Mutating a nanobody against a Lentimonas protein

The target was an unannotated protein, possibly a single domain of one, from an unclassified Lentimonas: MSSASTYKTTTAPHRRSTPKPKEFTPTAANIQALREALSLSKAAFAREVGVSPASINNWEKKTGTLNIHPDSLKKLKRLYESKEQ

The starting binder was a nanobody (VHH): QVKLEESGGGSVQAGGSLRLSCAASGHIFSDGSMGWFRQVPGKEREGVARIHLSLGLTWYADSVRDRFTISQDNAKNTVYLQMNSLKLEDTAIYYCTLSSGGSSGTEDKVDVWGQGTQVTVSS

Computed backbone of the complex, before any changes:
């Protein structure tokens, strides 16, 4: 049984002044795009996010915004921010 | 609905460069990706590069990494593929693609295909 979650973004350190930061929304497409941009296997990406590889596989098959534990979402957002440059 | 218009293909000597363009008209999804597949006649299409339109995240096939660069012009719904250090094996028909979600790395997940543009690399 999934429940709607209120996710709160941890405020990141000061970002570059030009474009406004894009918020990482946890959809299958966005998670796959992040993993591919990092050139990580599903197993390595799962380790970085703190979940099983099966979770990555399941997330990437779903539609809409995923109901992801706040700790995992925080790690996804940190990984995205590290790719910003 | 959404149409993709490619340009910039042609012939070039090995070691040379080309830039492909693909303009999308119509509605573009917030988690959508645009990119390129290529096909050598008689072979399956393979993914070349993709860019996530809202997040800016990119992906490249290993065979083109560090030689090709995908970029976007958000104001024009246009993506570009800068192809440097071209090799004979880069000769193919290049197709612009649009995907709205799911795995955009497989051709059965592509929502829209361009008509294709020929790239020919000669020695």
């Amino acid at each position: 049984m999934s429940s709607a979650s209120t996710y709160k973004t941890t405020t990141a350190p000061h970002r570059r002044s030009t474009p406004k930061p894009k918020e990482f929304t946890p959809t299958a497409a966005n998670i796959q795009a992040l993993r591919e941009a990092l050139s990580l296997s599903k197993a390595a990406f799962a380790r970085e996010v703190g979940v099983s590889p099966a979770s990555i596989n399941n997330w990437e098959k779903k539609t809409g915004t995923l109901n992801i534990h706040p700790d995992s979402l925080k790690k996804l957002k940190r990984l995205y921010e590290s790719k910003e440059q | 609905q959404v149409k993709l218009e490619e340009s910039g293909g042609g012939s070039v000597q090995a070691g040379g460069s080309l830039r492909l363009s693909c303009a999308a008209s119509g509605h573009i999804f917030s988690d959508g990706s645009m990119g390129w597949f290529r096909q050598v006649p008689g072979k399956e299409r393979e993914g070349v590069a993709r860019i996530h339109l809202s997040l800016g995240l990119t992906w490249y096939a290993d065979s083109v990494r560090d030689r090709f660069t995908i970029s976007q012009d958000n104001a024009k719904n246009t993506v570009y593929l800068q192809m440097n250090s071209l090799k004979l094996e880069d000769t193919a028909i290049y197709y612009c693609t649009l995907s709205s979600g799911g795995s955009s790395g497989t051709e059965d997940k592509v929502d829209v295909w361009g008509q294709g543009t020929q790239v020919t690399v000669s020695s």

The site was mostly helical, comprising target residues A29 to A37 and Y80, with loop residues K22 and F24 alongside. Binder CDR2 supplied the main contacts: R50 formed a salt bridge with target E36, W59 rested against E36, H52 hydrogen-bonded to N30, and L55 and L57 lay on a largely nonpolar surface. Numbering is sequential along each chain, not by an antibody scheme.

All structures and binding outcomes here were computed, and none was measured. Each variant was compared with the incumbent, the best design up to that point.

The binder with L55F and S104L was predicted to bind far less avidly than the starting design. Binder L55 had nestled against target F24, N30 and Y80, with a backbone hydrogen bond to Y80, while S104 in CDR3 only grazed Q32. The variant could not be placed reliably. A phenyl ring may have crowded position 55, but the two mutations were not separated.

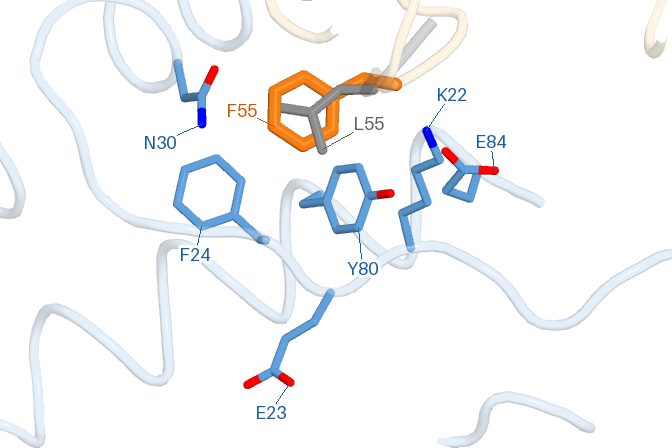
L55F beside target F24, N30 and Y80, with the old side chain gray, the new one orange and target residues blue. These views use one predicted model apiece and draw its polar contacts as dashes; some don't hold up in repeat predictions, and the text doesn't count them.

The sequence containing S54W bound much more loosely in the prediction. Binder S54, in CDR2, had just reached target K22, and with tryptophan no dependable complex emerged. The loop may have lacked room for an indole.

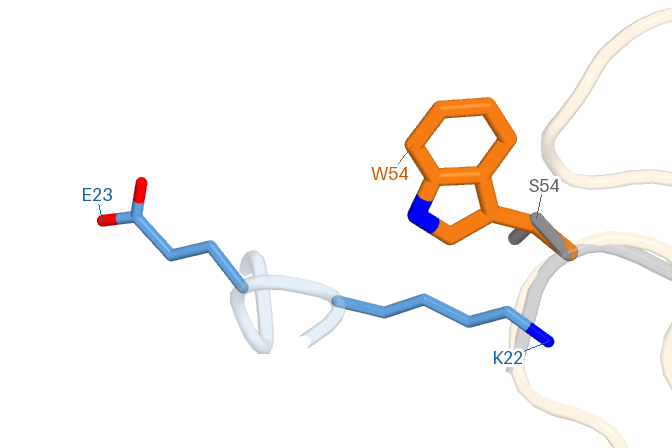
S54W laid onto the earlier pose, near target K22 and E23.

For predicted binding, R50N was about neutral, and arginine was kept. The short, uncharged asparagine gave up the salt bridge to target E36 and found no lasting replacement. That ion pair evidently contributed little, as is common when water competes for the charges.

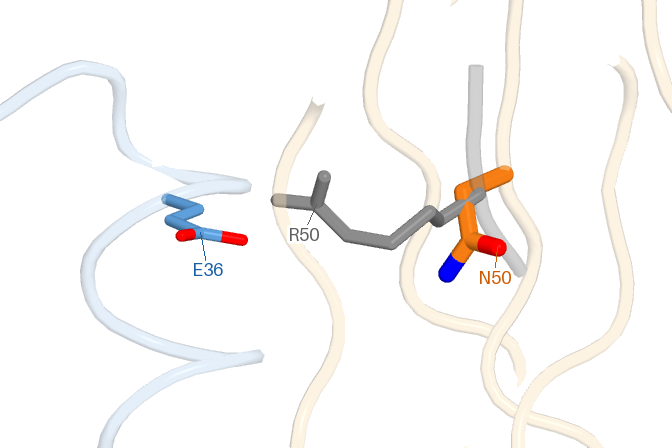
R50N with target E36.

The binder with L55V and L57F was expected to bind far less avidly than the incumbent. Binder L57 had covered target A33, L34, A37 and Y80, adjoining the patch under L55. Shortening one leucine and enlarging the other preserved hydrophobicity but left the binding mode uncertain, suggesting that shape mattered.

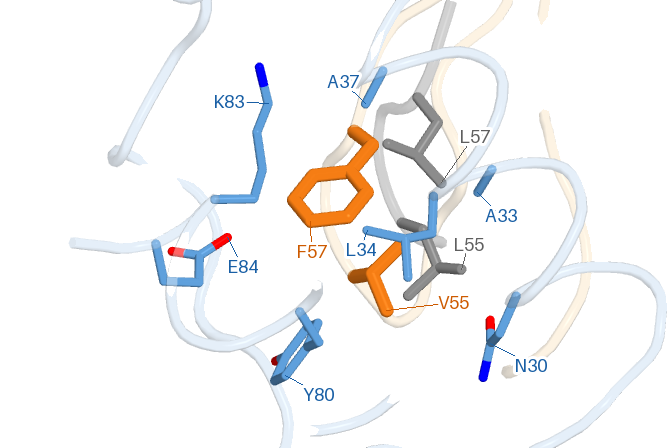
L55V and L57F with target N30, A33, L34, A37 and Y80.

The sequence containing G101F and G102I was modelled as binding much more loosely. Both CDR3 glycines had brushed target A29, and their replacement left no convincing pose. Added bulk or lost backbone freedom at either position could have been responsible.

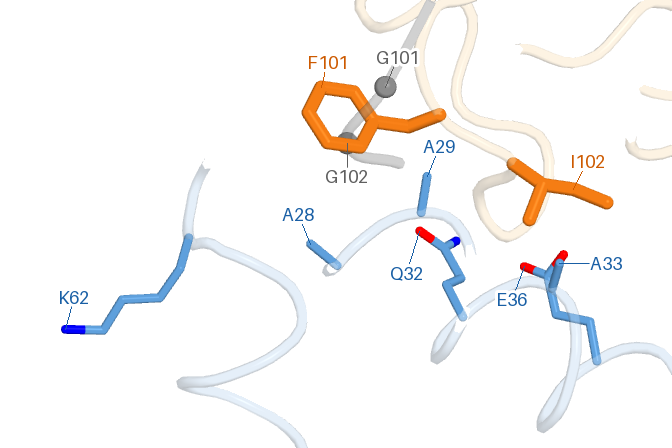
G101F and G102I laid onto the earlier pose, near target A29, Q32 and A33.

On its own, L57F was strongly detrimental to predicted binding. The leucine's fit against target A33, L34, A37 and Y80 gave way to an unresolved complex. This mutation thus sufficed for a large loss without L55V, perhaps because a flat ring fitted the helical surface poorly.

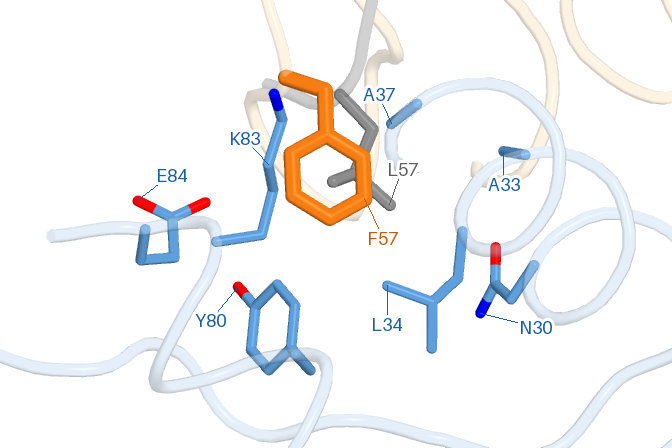
L57F with target A33, L34, A37 and Y80.

The binder with L57M was also expected to bind far less avidly. Methionine is nonpolar and close to leucine in size, yet it yielded no trustworthy placement on the same patch. Leucine's branched shape therefore seemed important.

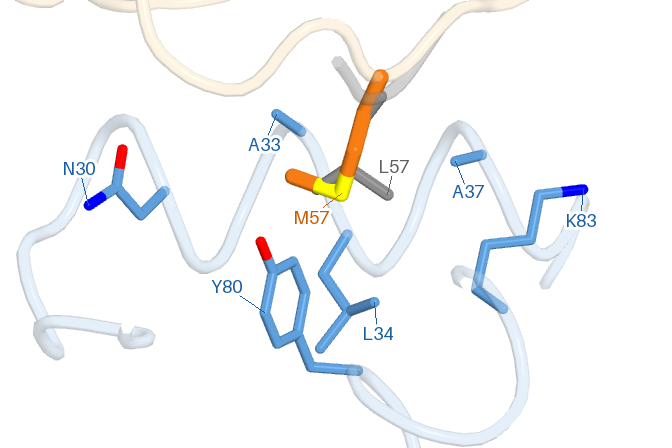
L57M with target A33, L34, A37 and Y80.

The sequence containing S54P and G105L bound more tightly in the prediction and became the incumbent. Binder P54 made a backbone hydrogen bond to target K22, and L105 in CDR3 leaned against E36, where glycine had made no consistent contact. The pose shifted, bringing binder H52 against target A29 and binder S103 against Q32. Proline may have stiffened CDR2 while leucine covered the glutamate's methylene groups, but their shares were unknown.

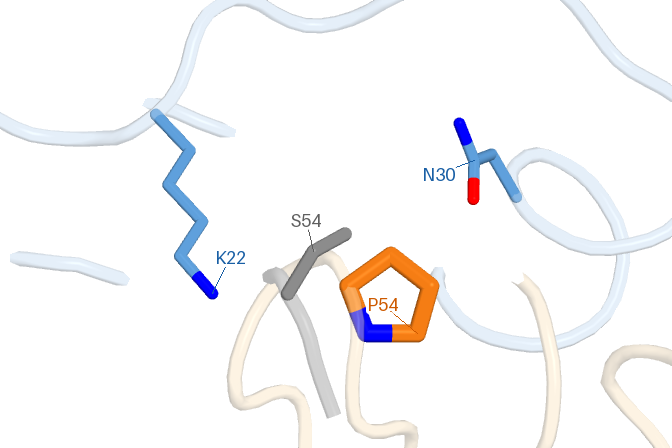
S54P with target K22 and N30.

For predicted binding, L55R with S103K was highly detrimental. Binder S103 had touched target Q32 and hydrogen-bonded to E36, while L55 still lay against F24, N30 and Y80. Neither new side chain could be located with confidence. Lysine might have paired with E36, but arginine put a charge in an aromatic patch, and either could have caused the loss.

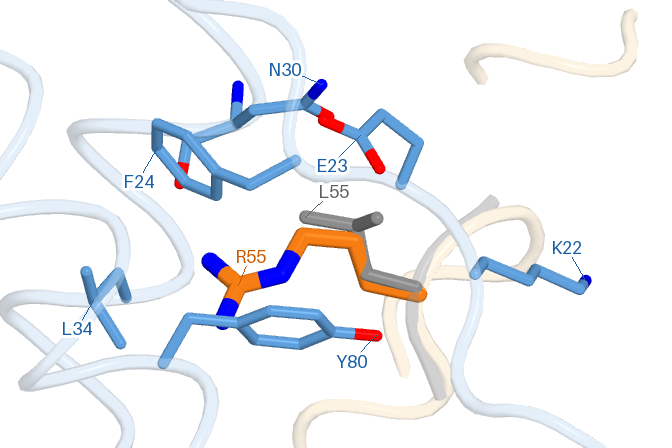
L55R laid onto the earlier pose, near target F24, N30 and Y80.

The binder with G102W was predicted to bind far less avidly. A glancing contact between binder G102 and target A29 was replaced by no settled arrangement at all. The light contact apparently did not mean there was room for a large side chain.

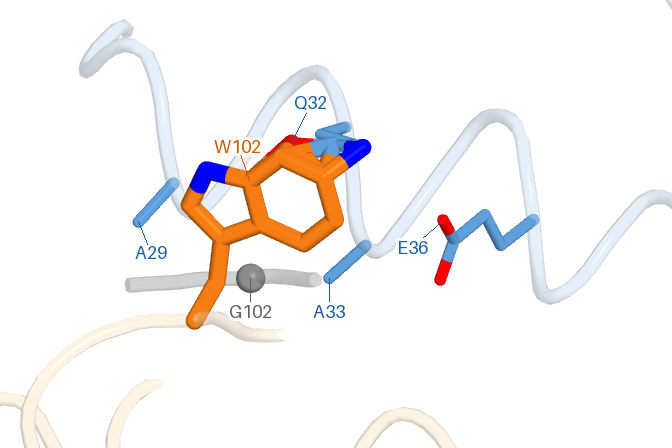
G102W with target A29, Q32, A33 and E36.

The sequence containing L57R was computed to bind much more loosely. Binder L57 by now reached target K83 as well as A33, L34, A37 and Y80, and arginine left the pose undetermined. Besides losing leucine's shape, it probably brought positive charge onto a nonpolar surface beside a lysine.

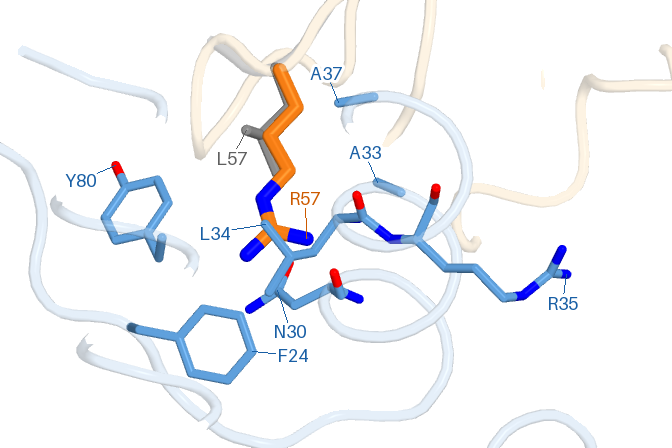
L57R laid onto the earlier pose, near target A33, L34, A37 and Y80.

For predicted binding, H52Y was beneficial, and it was carried forward. Histidine had contacted target A29 and A33 and hydrogen-bonded to N30. Tyrosine kept these interactions, lay against N30 too, and added a hydrogen bond to its backbone. Elsewhere, backbone hydrogen bonds appeared between binder T58 and target K83 and between binder S104 and target E36. The larger ring plausibly suited the small alanines while its hydroxyl suited the asparagine.

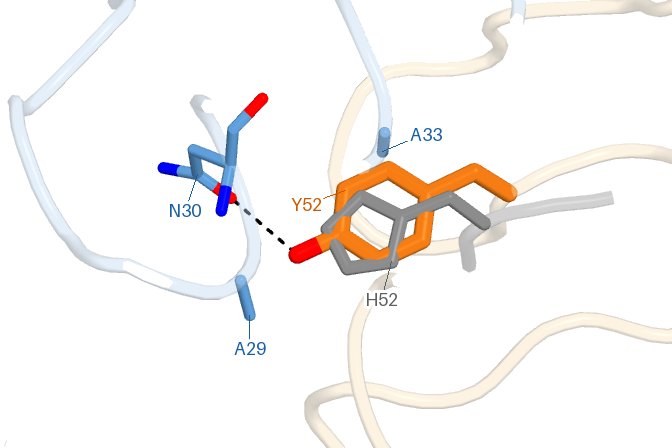
H52Y with target A29, N30 and A33.

The binder with P54D and L55N was expected to bind far less avidly than the new incumbent. Binder P54 had been skimming target K22 and N30, and L55 covering F24, N30 and Y80. With both made polar, no credible complex remained, possibly through lost loop rigidity, lost nonpolar contact or both.

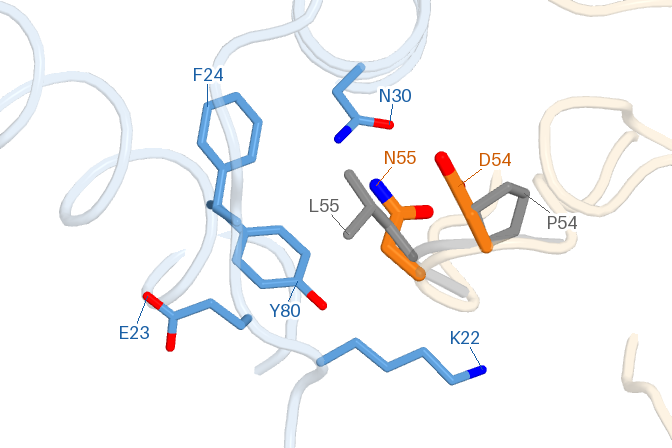
P54D and L55N laid onto the earlier pose, near target K22, F24, N30 and Y80.

The sequence containing S100R bound with roughly unchanged tightness in the prediction and was not adopted. Neither residue at this CDR3 position engaged the target consistently. A backbone hydrogen bond appeared between binder G102 and target Q32, without evident benefit.

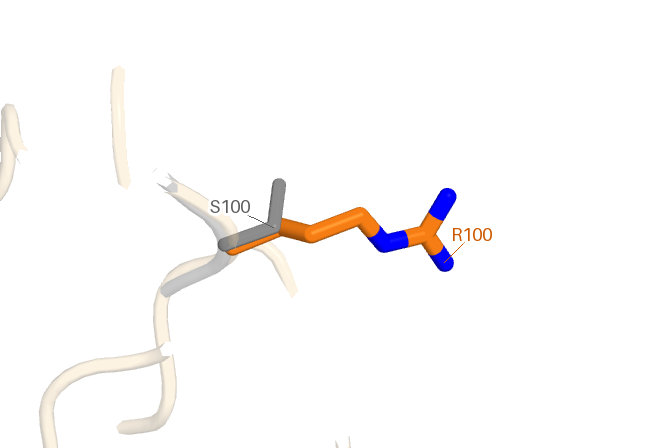
S100R with the old binder laid onto the new pose and no target residue near enough to draw.

For predicted binding, R50M with P54D was highly detrimental. The salt bridge from binder R50 to target E36 and the light contacts of P54 gave way to an unreliable pose. Since R50N had been tolerated, aspartate was the likelier cause, although it was never tested alone.

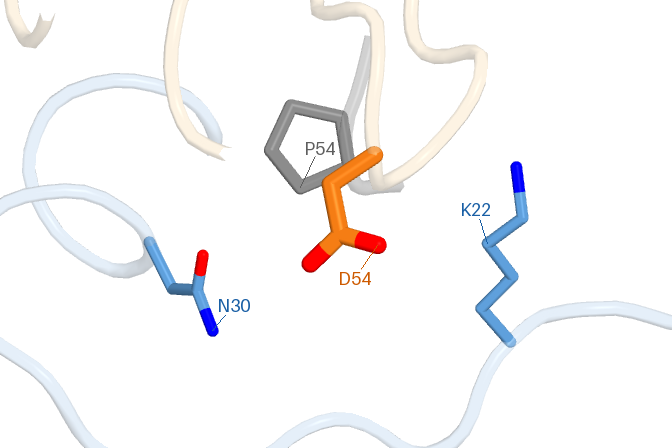
P54D laid onto the earlier pose, near target K22 and N30.

The binder with T106D was predicted to bind less avidly. Neither side chain at this CDR3 position held a contact with the target, yet the backbone hydrogen bond between binder T58 and target K83 disappeared. The local contacts did not explain this distant effect.

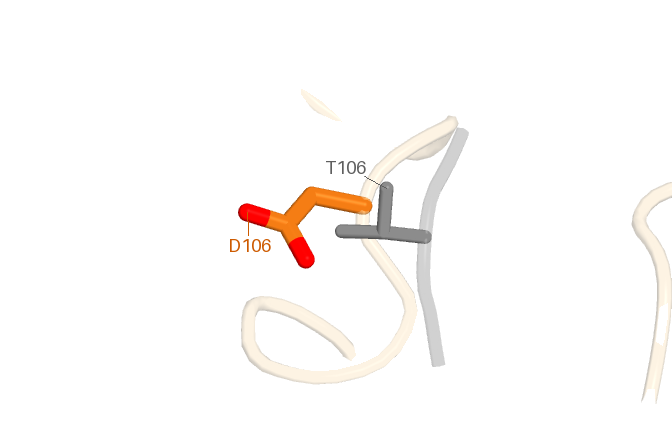
T106D, with no target residue near enough to draw.

The sequence containing G102S was modelled as binding more loosely. Glycine had lightly met target A29, Q32, A33 and E36, whereas serine reached only A29 and Q32. The backbone hydrogen bonds from binder T58 to target K83 and from binder S104 to target E36 were lost. Even a small side chain seemed to disturb the loop's approach to the helix.

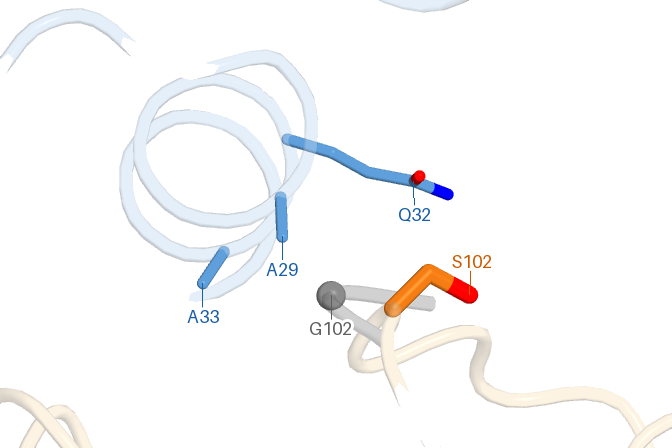
G102S with target A29, Q32 and A33.

For predicted binding, I28T with S104L was beneficial, and this variant became the incumbent. Binder position 28, in CDR1, had no persistent target contact before or after. Binder L104 kept the backbone hydrogen bond to target E36 and added side-chain packing against E36 and A37. Binder L105 gained a backbone hydrogen bond to E36, while S103 lost its bond to that residue. The contacts pointed to S104L, though it was not isolated. Its earlier pairing with L55F may have masked a benefit, but the background had also changed.

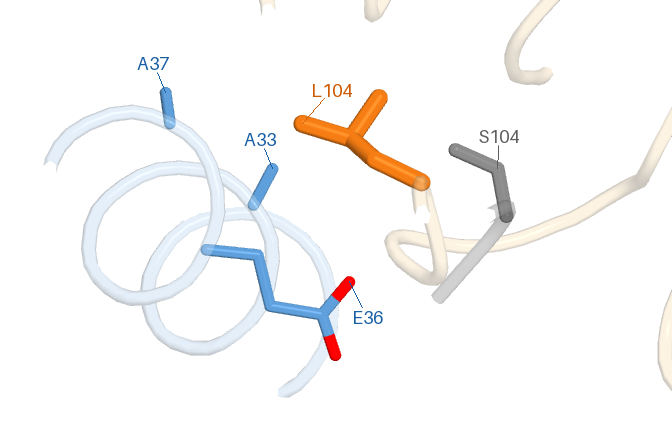
S104L with target A33, E36 and A37.

The binder with L57F, now in this background, was expected to bind far less avidly than the incumbent. Phenylalanine reached the same target residues as leucine, namely A33, L34, A37, Y80 and K83. However, the pose shifted, and the backbone hydrogen bonds from binder L55 to target Y80 and from binder T58 to target K83 broke. The ring probably displaced CDR2 from its close fit.

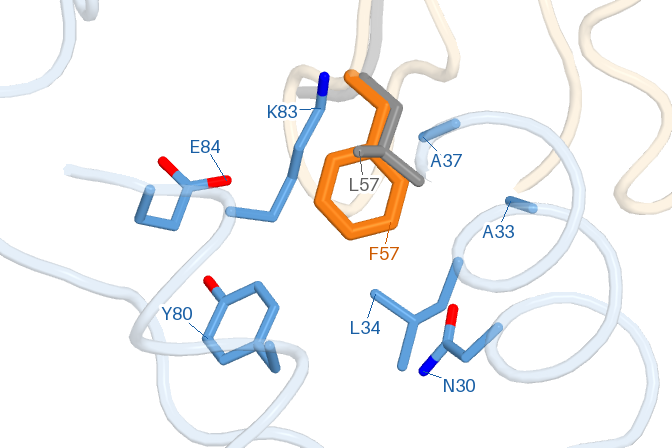
L57F with the old binder laid onto the new pose, beside target A33, L34, A37, Y80 and K83.

The best design carried I28T, H52Y, S54P, S104L and G105L. It had a confidently modelled interface and was predicted to bind far more tightly than the start.

Its sequence was: QVKLEESGGGSVQAGGSLRLSCAASGHTFSDGSMGWFRQVPGKEREGVARIYLPLGLTWYADSVRDRFTISQDNAKNTVYLQMNSLKLEDTAIYYCTLSSGGSLLTEDKVDVWGQGTQVTVSS

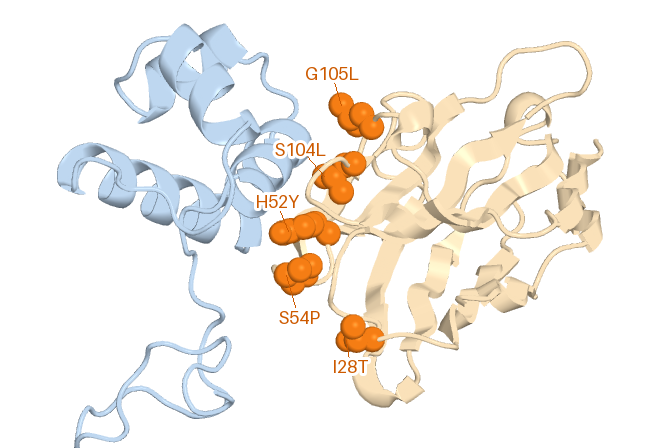
The final complex, with the target pale blue, the binder pale orange and side chains differing from the start as orange spheres.

The predictions favored an interface built on CDR2, with L57 on target A33, L34, A37, Y80 and K83, and L55 on target F24, N30 and Y80. Every replacement tried at 57 was strongly disfavored, as was every variant altering 55, though always alongside another mutation. Tyrosine at binder position 52 suited target A29, N30 and A33, and backbone hydrogen bonds tied binder L55 and T58 to target Y80 and K83. In CDR3, the favored designs placed leucines at 104 and 105 around target E36, combining nonpolar contact with backbone hydrogen bonds, while the salt bridge from binder R50 seemed dispensable. They also had proline at 54 and glycine at 102. The predictions argued against replacing either CDR2 leucine, adding a side chain at 102, or introducing tryptophan at 54 or aspartate at 106, and probably against aspartate at 54.